User: The surface this antibody Fv covers on its target, a MarR family transcriptional regulator from Alphaproteobacteria, is made of helices and the loops beside them, with charged side chains among nonpolar ones.

Target: MVEDVVRSLGYATLGSRLKRIGEKLQAQTQELTEVLAGTDLPTPHNPVLAALDLHGPLSIGDLTRALGQSQPGVTRMVNRMKSDGLVEARPDEKDGRVSRISLTDAGTRLVAHLQSTLWPAAFIAVQDACAALEGPLLDQLAQLEDALADKPLSRRKPDEPLPPWNTLSRAPEKER

Starting Fv: VH: EVQLVESGGGLVQPGGSLRLSCAASEFTVSKYIMSWVRQAPGKGLEWVSVIFVLGITNYADSVKGRFTISRDSSKNTLYLQMNSLRAEDTAVYYCARIKTPKRREYWGQGTLVTVSS VL: DIQMTQPPSPLFASVGDRVTITCRASQSVSKYLAWYQQKPGKAPKLLIYKASNLESGVPSRFSGSGSETEFTLTISSLQPDDFATYYCQQNSYGTYTFGQGTKVEIK

The two are predicted to dock like this:
Amino acid sequence: MVEDVVRSLGYATLGSRLKRIGEKLQAQTQELTEVLAGTDLPTPHNPVLAALDLHGPLSIGDLTRALGQSQPGVTRMVNRMKSDGLVEARPDEKDGRVSRISLTDAGTRLVAHLQSTLWPAAFIAVQDACAALEGPLLDQLAQLEDALADKPLSRRKPDEPLPPWNTLSRAPEKER
Amino acid sequence: EVQLVESGGGLVQPGGSLRLSCAASEFTVSKYIMSWVRQAPGKGLEWVSVIFVLGITNYADSVKGRFTISRDSSKNTLYLQMNSLRAEDTAVYYCARIKTPKRREYWGQGTLVTVSS
Amino acid sequence: DIQMTQPPSPLFASVGDRVTITCRASQSVSKYLAWYQQKPGKAPKLLIYKASNLESGVPSRFSGSGSETEFTLTISSLQPDDFATYYCQQNSYGTYTFGQGTKVEIK
């Protein structure tokens, strides 16, 4: 039987662990979308719709900042949503070189539908899944995000010499 | 097998009220999106109402304010309460379990409502 | 409500013909368009969902295309069992509006 190394290697695989948790939450939210809203909107498109509903028209740069995602990734999602008729782009009134993305009438109708069927239910379901966790998960995630932005891993140098790998991967947490 | 059986149709005078029932078997009504669709004799299909899993409802403009969709989980039954009936409400009324990406659509055989003096 | 328009009925055709039925929405419905077949005295049968996906058990001679406001149902080679009335339906935004129907009749 093969051990789950993503769990067992601790901080060395934390990035992989968070990624697979995120993928599982996305897949389970996709299932809720089908069952509760009766539609197949890709789960990653929900934050784009929410941002446009909350803030009105936004540039690609604004969306990139609001979502914390790469500009090429946001551009691909917006282009797909344009081809689906959910959003549209218009030149900014003050700077014609900037496109502003807004909801179409169809996009506005979809947001209203999701607000009544999916978004509250997904919020409650995820909150329930987290109920047994100790401590303020959302605050702790925000602190980790801030820590990585403030000081990247490349600037978090260990003391020398490096601890042996076997020591780190098998160390008891409570020896101190 | 999945079945939907409508009942409660009949003859009613204009201005009257009627409640249609749709009994479901082999699935739980409250866990699916459910709908009423009607068809006047010799005419096309007309969507009437829908109820979503969490209880949100929508209605066609032609029946809004007069008709109410509901369900009773203990009886596994969908209802359509029809008030202020008019001659143009004369139709066969179908109940349906709505298609979603991973769920099949099922229809009942319909129940006739005739609104006439 | 979103209006769904199908061309005037009936559409006359012979066995073996390629039959095309169009449907226009008054507003964009993205790709959320279904096609139904109905025969006299029977409940409607779902053929196509999400504009182009064939429902399980439906013969491959049926296909759908289109998005936004313009949609097409195609029967590649009409069979005797295909003489029926066909409806489009938008079904994506909490309402489920049907077109008027197009009856395919023997020429």
């Amino acid at each position: 039987m093969v051990e789950d190394v993503v769990r067992s290697l601790g901080y060395a695989t934390l990035g992989s662990r968070l990624k697979r948790i995120g993928e599982k939450l996305q897949a389970q939210t996709q299932e809720l979308t089908e069952v509760l809203a009766g539609t197949d909107l890709p789960t990653p498109h929900n934050p784009v719709l929410a941002a446009l509903d909350l803030h009105g028209p936004l540039s690609i740069g604004d969306l990139t900042r609001a979502l914390g995602q790469s500009q090429p990734g946001v551009t691909r999602m917006v282009n797909r949503m344009k081809s689906d008729g959910l959003v549209e782009a218009r030149p900014d009134e003050k700077d014609g070189r900037v496109s502003r993305i807004s909801l179409t009438d169809a996009g506005t109708r979809l947001v209203a539908h999701l607000q009544s069927t999916l978004w509250p239910a997904a919020f409650i379901a995820v909150q329930d899944a987290c109920a047994a966790l100790e401590g303020p998960l959302l605050d702790q995630l925000a602190q980790l995000e801030d820590a990585l932005a403030d000081k990247p891993l490349s600037r978090r140098k260990p003391d020398e010499p490096l601890p042996p790998w076997n020591t780190l991967s098998r160390a008891p947490e409570k020896e101190r | 097998e999945v079945q939907l059986v409508e009942s409660g149709g009949g003859l009613v005078q204009p201005g009257g009220s009627l409640r249609l029932s749709c009994a479901a078997s082999e699935f739980t009504v409250s866990k699916y999106i459910m709908s009423w669709v009607r068809q006047a004799p010799g005419k096309g299909l007309e969507w009437v109402s829908v109820i979503f899993v969490l209880g949100i409802t929508n209605y066609a403009d032609s029946v809004k304010g007069r008709f109410t969709i509901s369900r009773d989980s203990s009886k596994n039954t969908l209802y359509l309460q029809m008030n202020s009936l008019r001659a143009e409400d004369t139709a066969v009324y179908y109940c349906a379990r709505i298609k979603t990406p991973k769920r099949r659509e099922y229809w009942g055989q319909g129940t006739l409502v005739t609104v006439s003096s | 409500d979103i209006q769904m328009t199908q061309p005037p009925s009936p559409l006359f055709a012979s066995v073996g013909d390629r039959v095309t039925i169009t449907c226009r929405a008054s507003q964009s419905v993205s790709k959320y368009l279904a096609w139904y077949q109905q025969k006299p005295g029977k409940a409607p049968k779902l053929l196509i969902y999400k504009a182009s996906n064939l429902e399980s058990g439906v013969p491959s001679r049926f296909s759908g295309s289109g998005s936004e406001t313009e949609f097409t149902l195609t029967i590649s080679s009409l069979q005797p069992d295909d003489f029926a009335t066909y409806y489009c339906q938008q079904n994506s935004y909490g309402t489920y509006t049907f077109g008027q129907g197009t009856k395919v009749e023997i020429k």

How do they meet?

Advisor: With each chain numbered sequentially, heavy CDR-H2 lies against target Leu36, His113, Ser116 and Thr117, and CDR-H3 against Glu34 and Gly38. The light chain reaches the target around Asp40, Asp84 and Arg109. All structures and effects on binding here are computational predictions, not measurements.

User: What does heavy L54A do?

Advisor: It is expected to enhance affinity, and it enters the parent sequence. Leu54 in CDR-H2 only grazes target Thr117 and Ala121, and alanine makes no lasting contact. No new interaction explains the gain, though shedding poorly used bulk may help the loop settle.

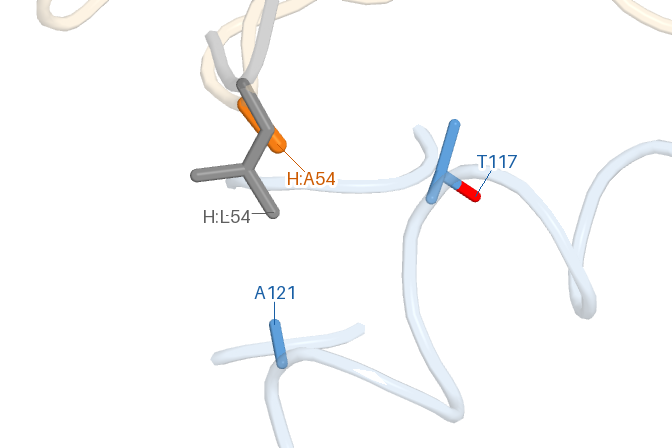
Heavy L54A near target Thr117 and Ala121, with the old side chain gray, the new one orange and target residues blue. Only one of the repeated predictions is pictured each time, with dashes for its possible hydrogen bonds; the text counts only contacts that most of the models share.

User: And light S28W?

Advisor: This swap is expected to reduce affinity sharply. Ser28 in CDR-L1 has a backbone hydrogen bond to target Arg109, whereas the tryptophan variant cannot be placed reliably. The large ring may disturb the loop's approach.

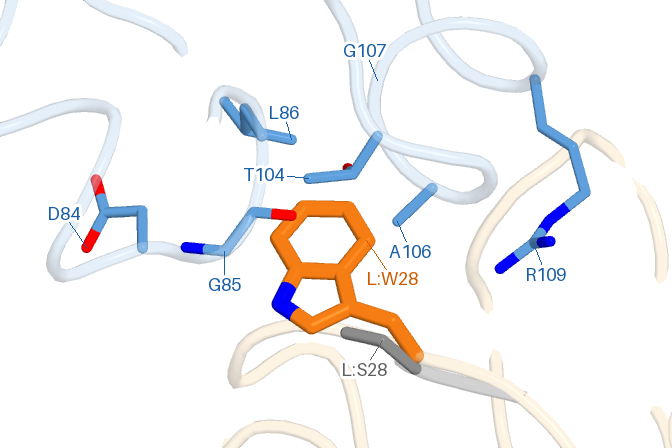
Light S28W laid onto the parent's pose, near target Asp84, Ala106 and Arg109.

User: How about heavy I56L?

Advisor: Predicted affinity is essentially unchanged, so isoleucine stays. Ile56 in CDR-H2 rests against target Ser116, and leucine also reaches Thr117. Elsewhere, contacts with target Glu34 and His113 appear, while light Glu68 loses its hydrogen bond to the target Gly85 backbone, for no net benefit.

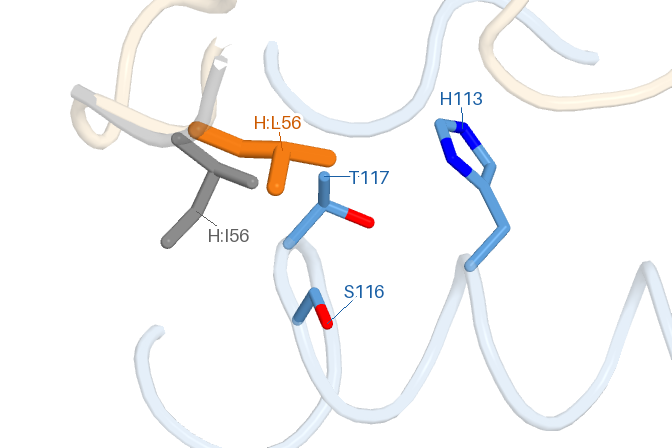
Heavy I56L with target His113, Ser116 and Thr117.

User: What if heavy I33L, heavy K102H and light S92F come together?

Advisor: They are expected to reduce affinity greatly. In the parent, heavy Ile33 skims target Val35 through Gly38, heavy Lys102 holds target Glu34 through packing and a backbone hydrogen bond, and light Ser92 has no stable partner. The variant has no dependable binding geometry, and no single swap can be blamed.

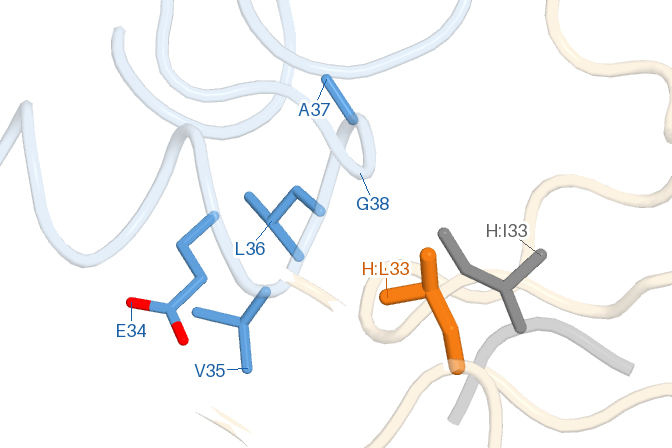
Heavy I33L beside target Glu34 through Gly38.

User: What about heavy R103N?

Advisor: A large reduction in affinity is expected. Arg103 in CDR-H3 only brushes target Glu34, yet with asparagine the complex becomes uncertain. So faint a contact explains little, although positive charge near that glutamate may matter.

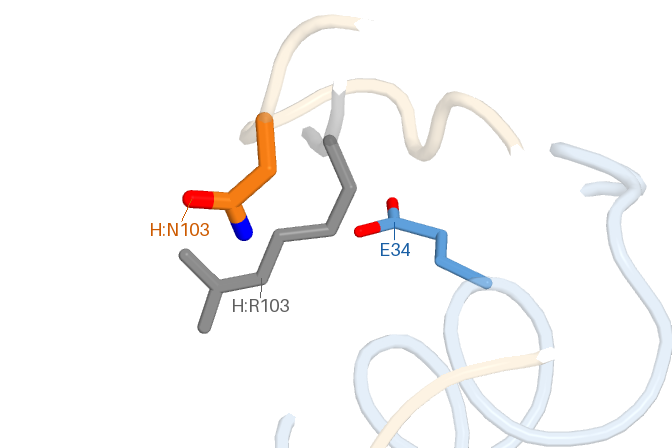
Heavy R103N with target Glu34.

User: And light S30E?

Advisor: It is expected to reduce affinity severely. Ser30 in CDR-L1 hydrogen bonds to the backbone of target Asp84, and no convincing arrangement emerges with glutamate. A longer, negative side chain probably suits this spot beside an aspartate poorly.

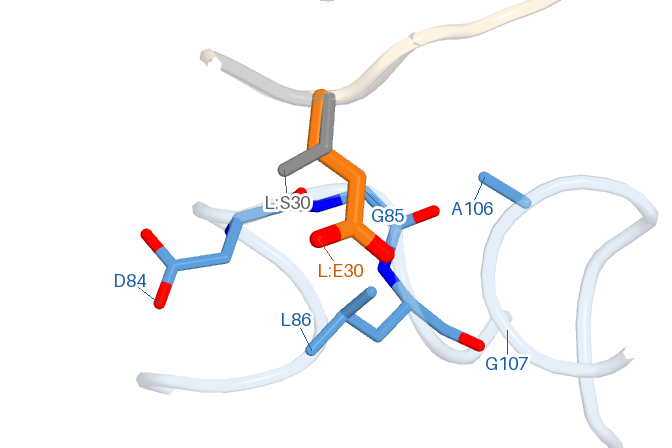
Light S30E laid onto the parent's pose, near target Asp84, Gly85 and Leu86.

User: How does light Q27W fare?

Advisor: It is expected to reduce affinity. Gln27 in CDR-L1 hydrogen bonds to target Arg109, while tryptophan simply leans against it. Light Tyr93 gains contact with target His113 and light Glu68 loses its bond, but both also happen with the neutral heavy I56L. That suggests the cost lies in trading a polar contact for a bulky ring.

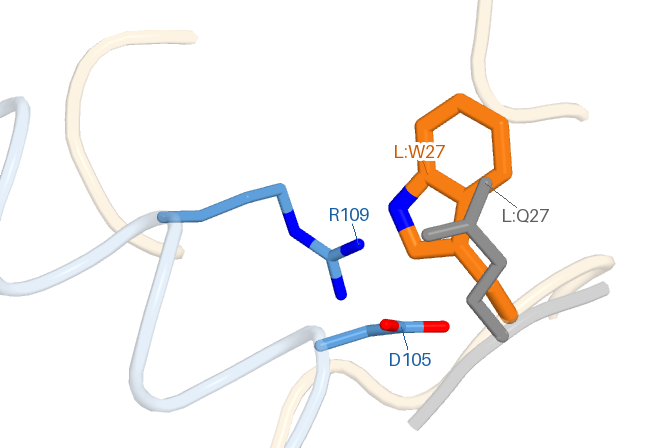
Light Q27W with target Asp105 and Arg109.

User: What happens with light S92Y?

Advisor: Expected affinity falls steeply. Ser92 in CDR-L3 has no persistent target contact, so lost interactions do not explain why the variant lacks a trustworthy placement. There may be too little room for a ring, which would also fit the earlier variant containing light S92F.

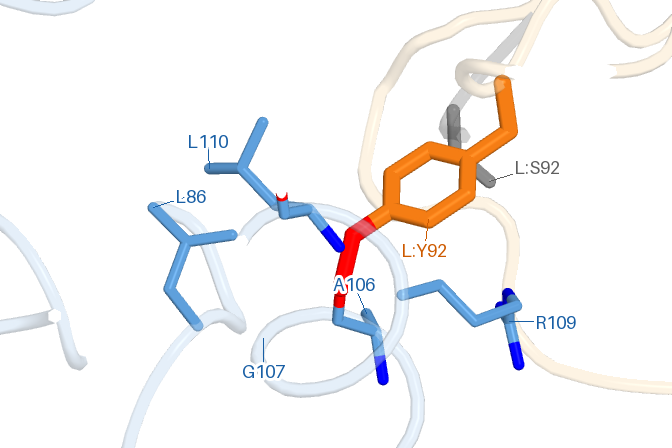
Light S92Y near target Leu86, Ala106, Arg109 and Leu110.

User: And heavy T100K?

Advisor: This is expected to reduce affinity greatly. In the parent sequence, Thr100 in CDR-H3 hydrogen bonds to target Glu34 and sits against it and Gly38. Lysine could in principle pair with the glutamate, but the binding mode becomes unclear, perhaps because it is too long for so close an approach.

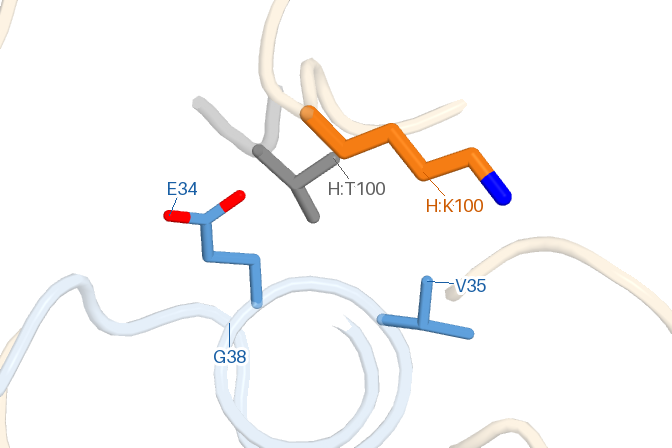
Heavy T100K with target Glu34, Val35 and Gly38.

User: What does heavy I56V do?

Advisor: It is expected to enhance affinity, and joins heavy L54A in the parent sequence. Contact shifts from target Ser116 to Thr117, while heavy Thr100 lets go of target Glu34 and light Glu68 of target Gly85. These changes do not account for the gain. Since leucine is neutral here, the smaller valine may just fit the helix more comfortably.

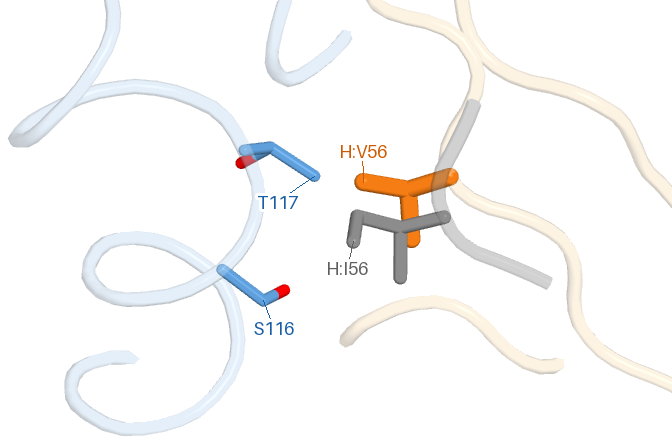
Heavy I56V with target Ser116 and Thr117.

User: How about heavy T100S?

Advisor: Affinity is expected to hold about level, and threonine is kept. Heavy Thr100 now rests on target Gly38. Serine only skims Gly38 and Glu34, but neighboring heavy Pro101 takes up contact with that glycine, possibly compensating.

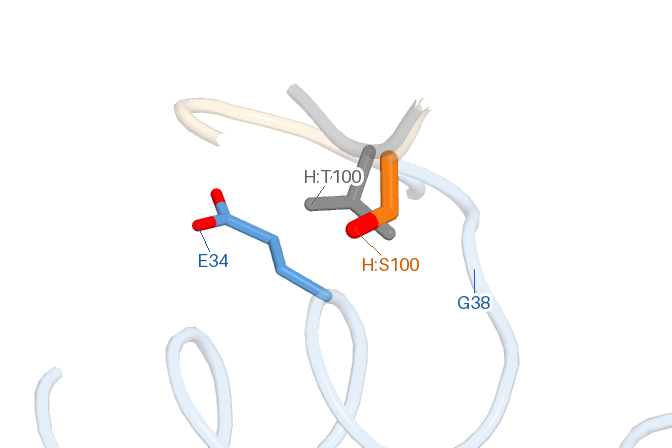
Heavy T100S with target Glu34 and Gly38.

User: What about heavy F52S with light S30N and K31Y?

Advisor: The set is expected to reduce affinity sharply. It removes the heavy Phe52 ring from target His113 and Thr117, replaces light Ser30, which bonds to the target Asp84 backbone, and takes away light Lys31's charge near target Ser83 and Asp84. No reliable complex results, and any of these could contribute.

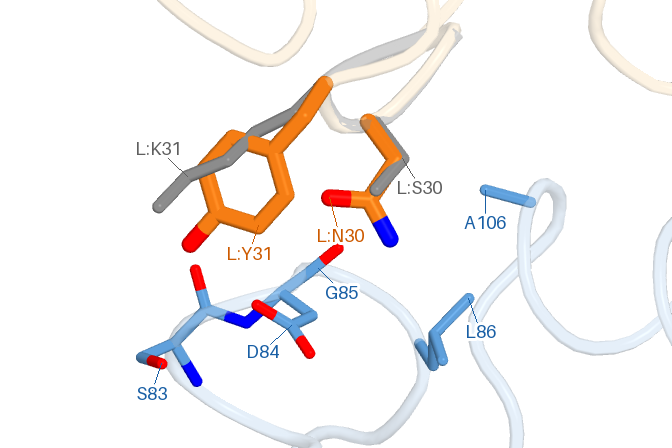
Light S30N and K31Y laid onto the parent's pose, near target Ser83 through Leu86.

User: And light Q27V, S30G and Y93F?

Advisor: The set is expected to enhance affinity greatly, and all three pass into the parent sequence. Light Val27 and Gly30 give up hydrogen bonds to target Arg109 and Asp84, keeping only glancing contacts. Phe93 in CDR-L3 retains target Arg109, Leu110 and His113 and exchanges Ala106 for Leu86. Heavy Thr100 and Arg103 also gain hydrogen bonds to target Glu34, the latter a backbone bond.

A ring without a hydroxyl may suit the leucine patch, and glycine may let CDR-L1 relax, but no swap's share is isolated.

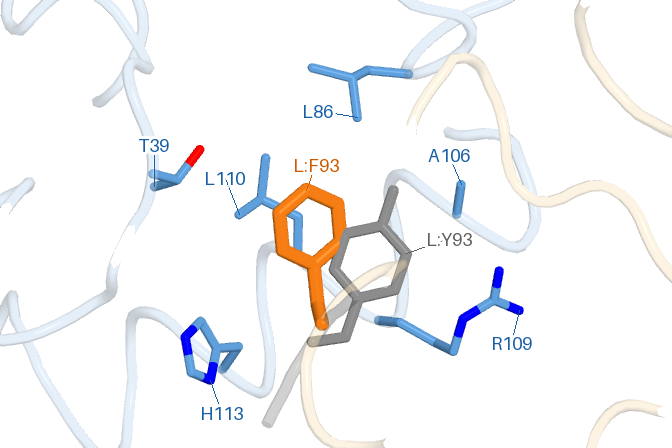
Light Y93F among target Leu86, Ala106, Arg109, Leu110 and His113.

User: What comes of heavy I33Q and T100I with light Y32D?

Advisor: Much reduced affinity is expected. Heavy Ile33 lies loosely by target Val35, Ala37 and Gly38, heavy Thr100 bonds to target Glu34, and light Tyr32 covers target Leu86. The variant's placement is unresolved. Losing the threonine hydroxyl and trading a ring for a charge beside leucine are plausible costs that cannot be separated.

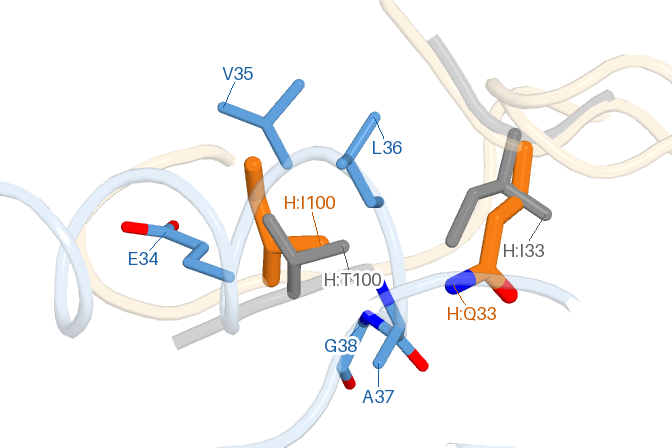
Heavy T100I and I33Q laid onto the parent's pose, beside target Glu34 through Gly38.

User: And heavy I33L with light S92T and F93Y?

Advisor: These are expected to reduce affinity severely. Light Ser92 now hydrogen bonds to target Arg109 through side chain and backbone, light Phe93 occupies the leucine patch, and heavy Ile33 makes only faint contact. With no credible model of the variant, crowding from the added methyl and hydroxyl in CDR-L3 is just one possibility.

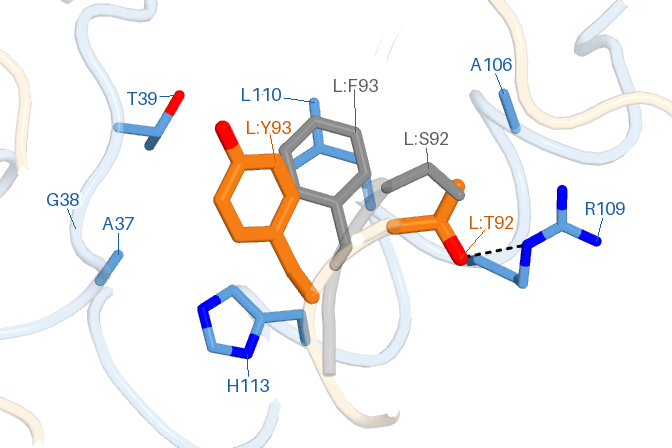
Light F93Y and S92T near target Thr39, Arg109, Leu110 and His113.

User: How do light S28D, G30H and F93Y fare?

Advisor: Together they are expected to reduce affinity greatly. In the parent, light Ser28 has its backbone bond to target Arg109, light Gly30 lies near target Asp84 and Gly85, and light Phe93 meets the leucines. The variant finds no clear position. Histidine may crowd the target loop, or the restored hydroxyl may interfere, but neither is tested alone.

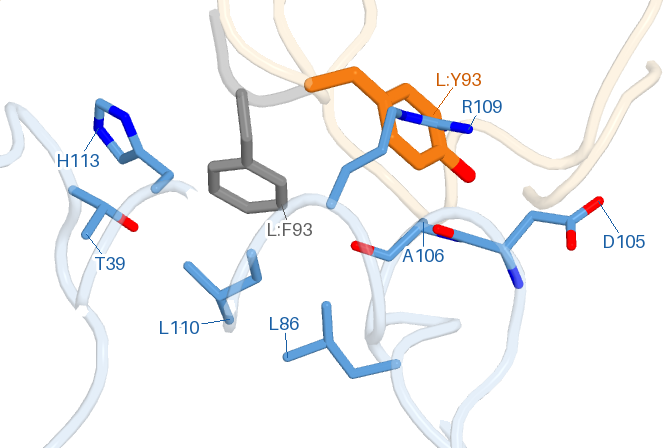
Light F93Y laid onto the parent's pose, near target Leu86, Arg109, Leu110 and His113.

User: What about light V29I?

Advisor: It is expected to leave affinity much the same, so valine stays. Either residue in CDR-L1 only grazes target Ala106 and Arg109, and the extra carbon appears to add nothing.

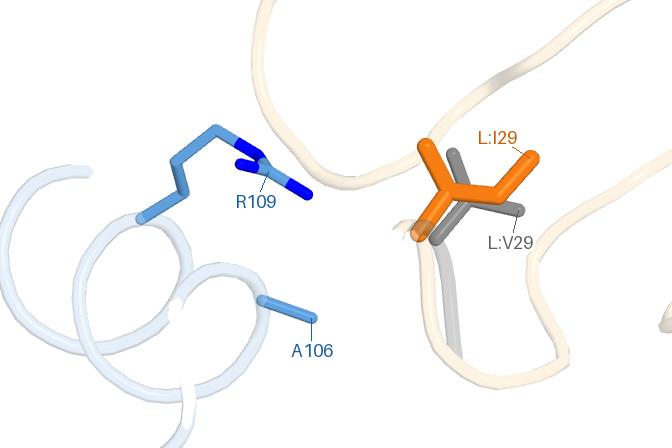
Light V29I with target Ala106 and Arg109.

User: Which design is best overall?

Advisor: The one carrying heavy L54A and I56V with light Q27V, S30G and Y93F. Its interface is confidently modelled, and its predicted affinity is far above that of the start.

Final Fv: VH: EVQLVESGGGLVQPGGSLRLSCAASEFTVSKYIMSWVRQAPGKGLEWVSVIFVAGVTNYADSVKGRFTISRDSSKNTLYLQMNSLRAEDTAVYYCARIKTPKRREYWGQGTLVTVSS VL: DIQMTQPPSPLFASVGDRVTITCRASVSVGKYLAWYQQKPGKAPKLLIYKASNLESGVPSRFSGSGSETEFTLTISSLQPDDFATYYCQQNSFGTYTFGQGTKVEIK

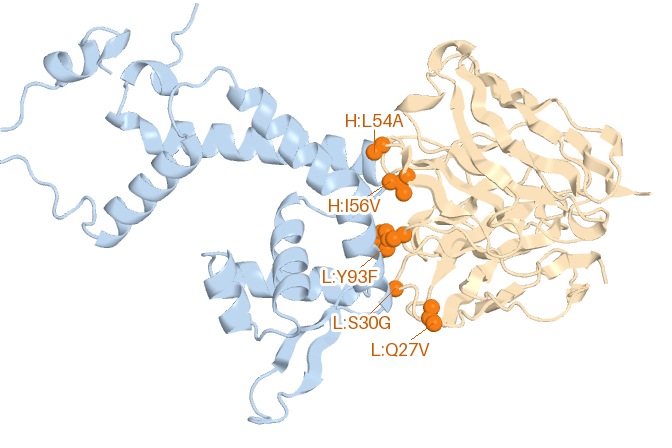
The final complex, with the target pale blue, the binder pale orange and side chains that differ from the start as orange spheres.

User: What does this target want from a binder?

Advisor: The predictions favor aromatic rings on its nonpolar patches: heavy Phe52 against target His113 and Thr117, light Tyr32 against target Leu86, and light Phe93 among target Leu86, Arg109, Leu110 and His113. Beside the rings they favor small residues, namely alanine at heavy 54, valine at heavy 56 and, on evidence from combined swaps, glycine at light 30.

Target Glu34 is best met by a short hydroxyl side chain at heavy 100, with heavy Lys102 and Arg103 supplying backbone bonds and nearby positive charge. Light Ser28 and Ser92 hold target Arg109, while light Lys50 forms salt bridges with target Asp40 and Asp84, despite lying near target Arg80.

The predictions disfavor large rings at light 27, 28 and 92, glutamate at light 30, lysine at heavy 100 and asparagine at heavy 103. A position with little target contact does not necessarily have room to spare.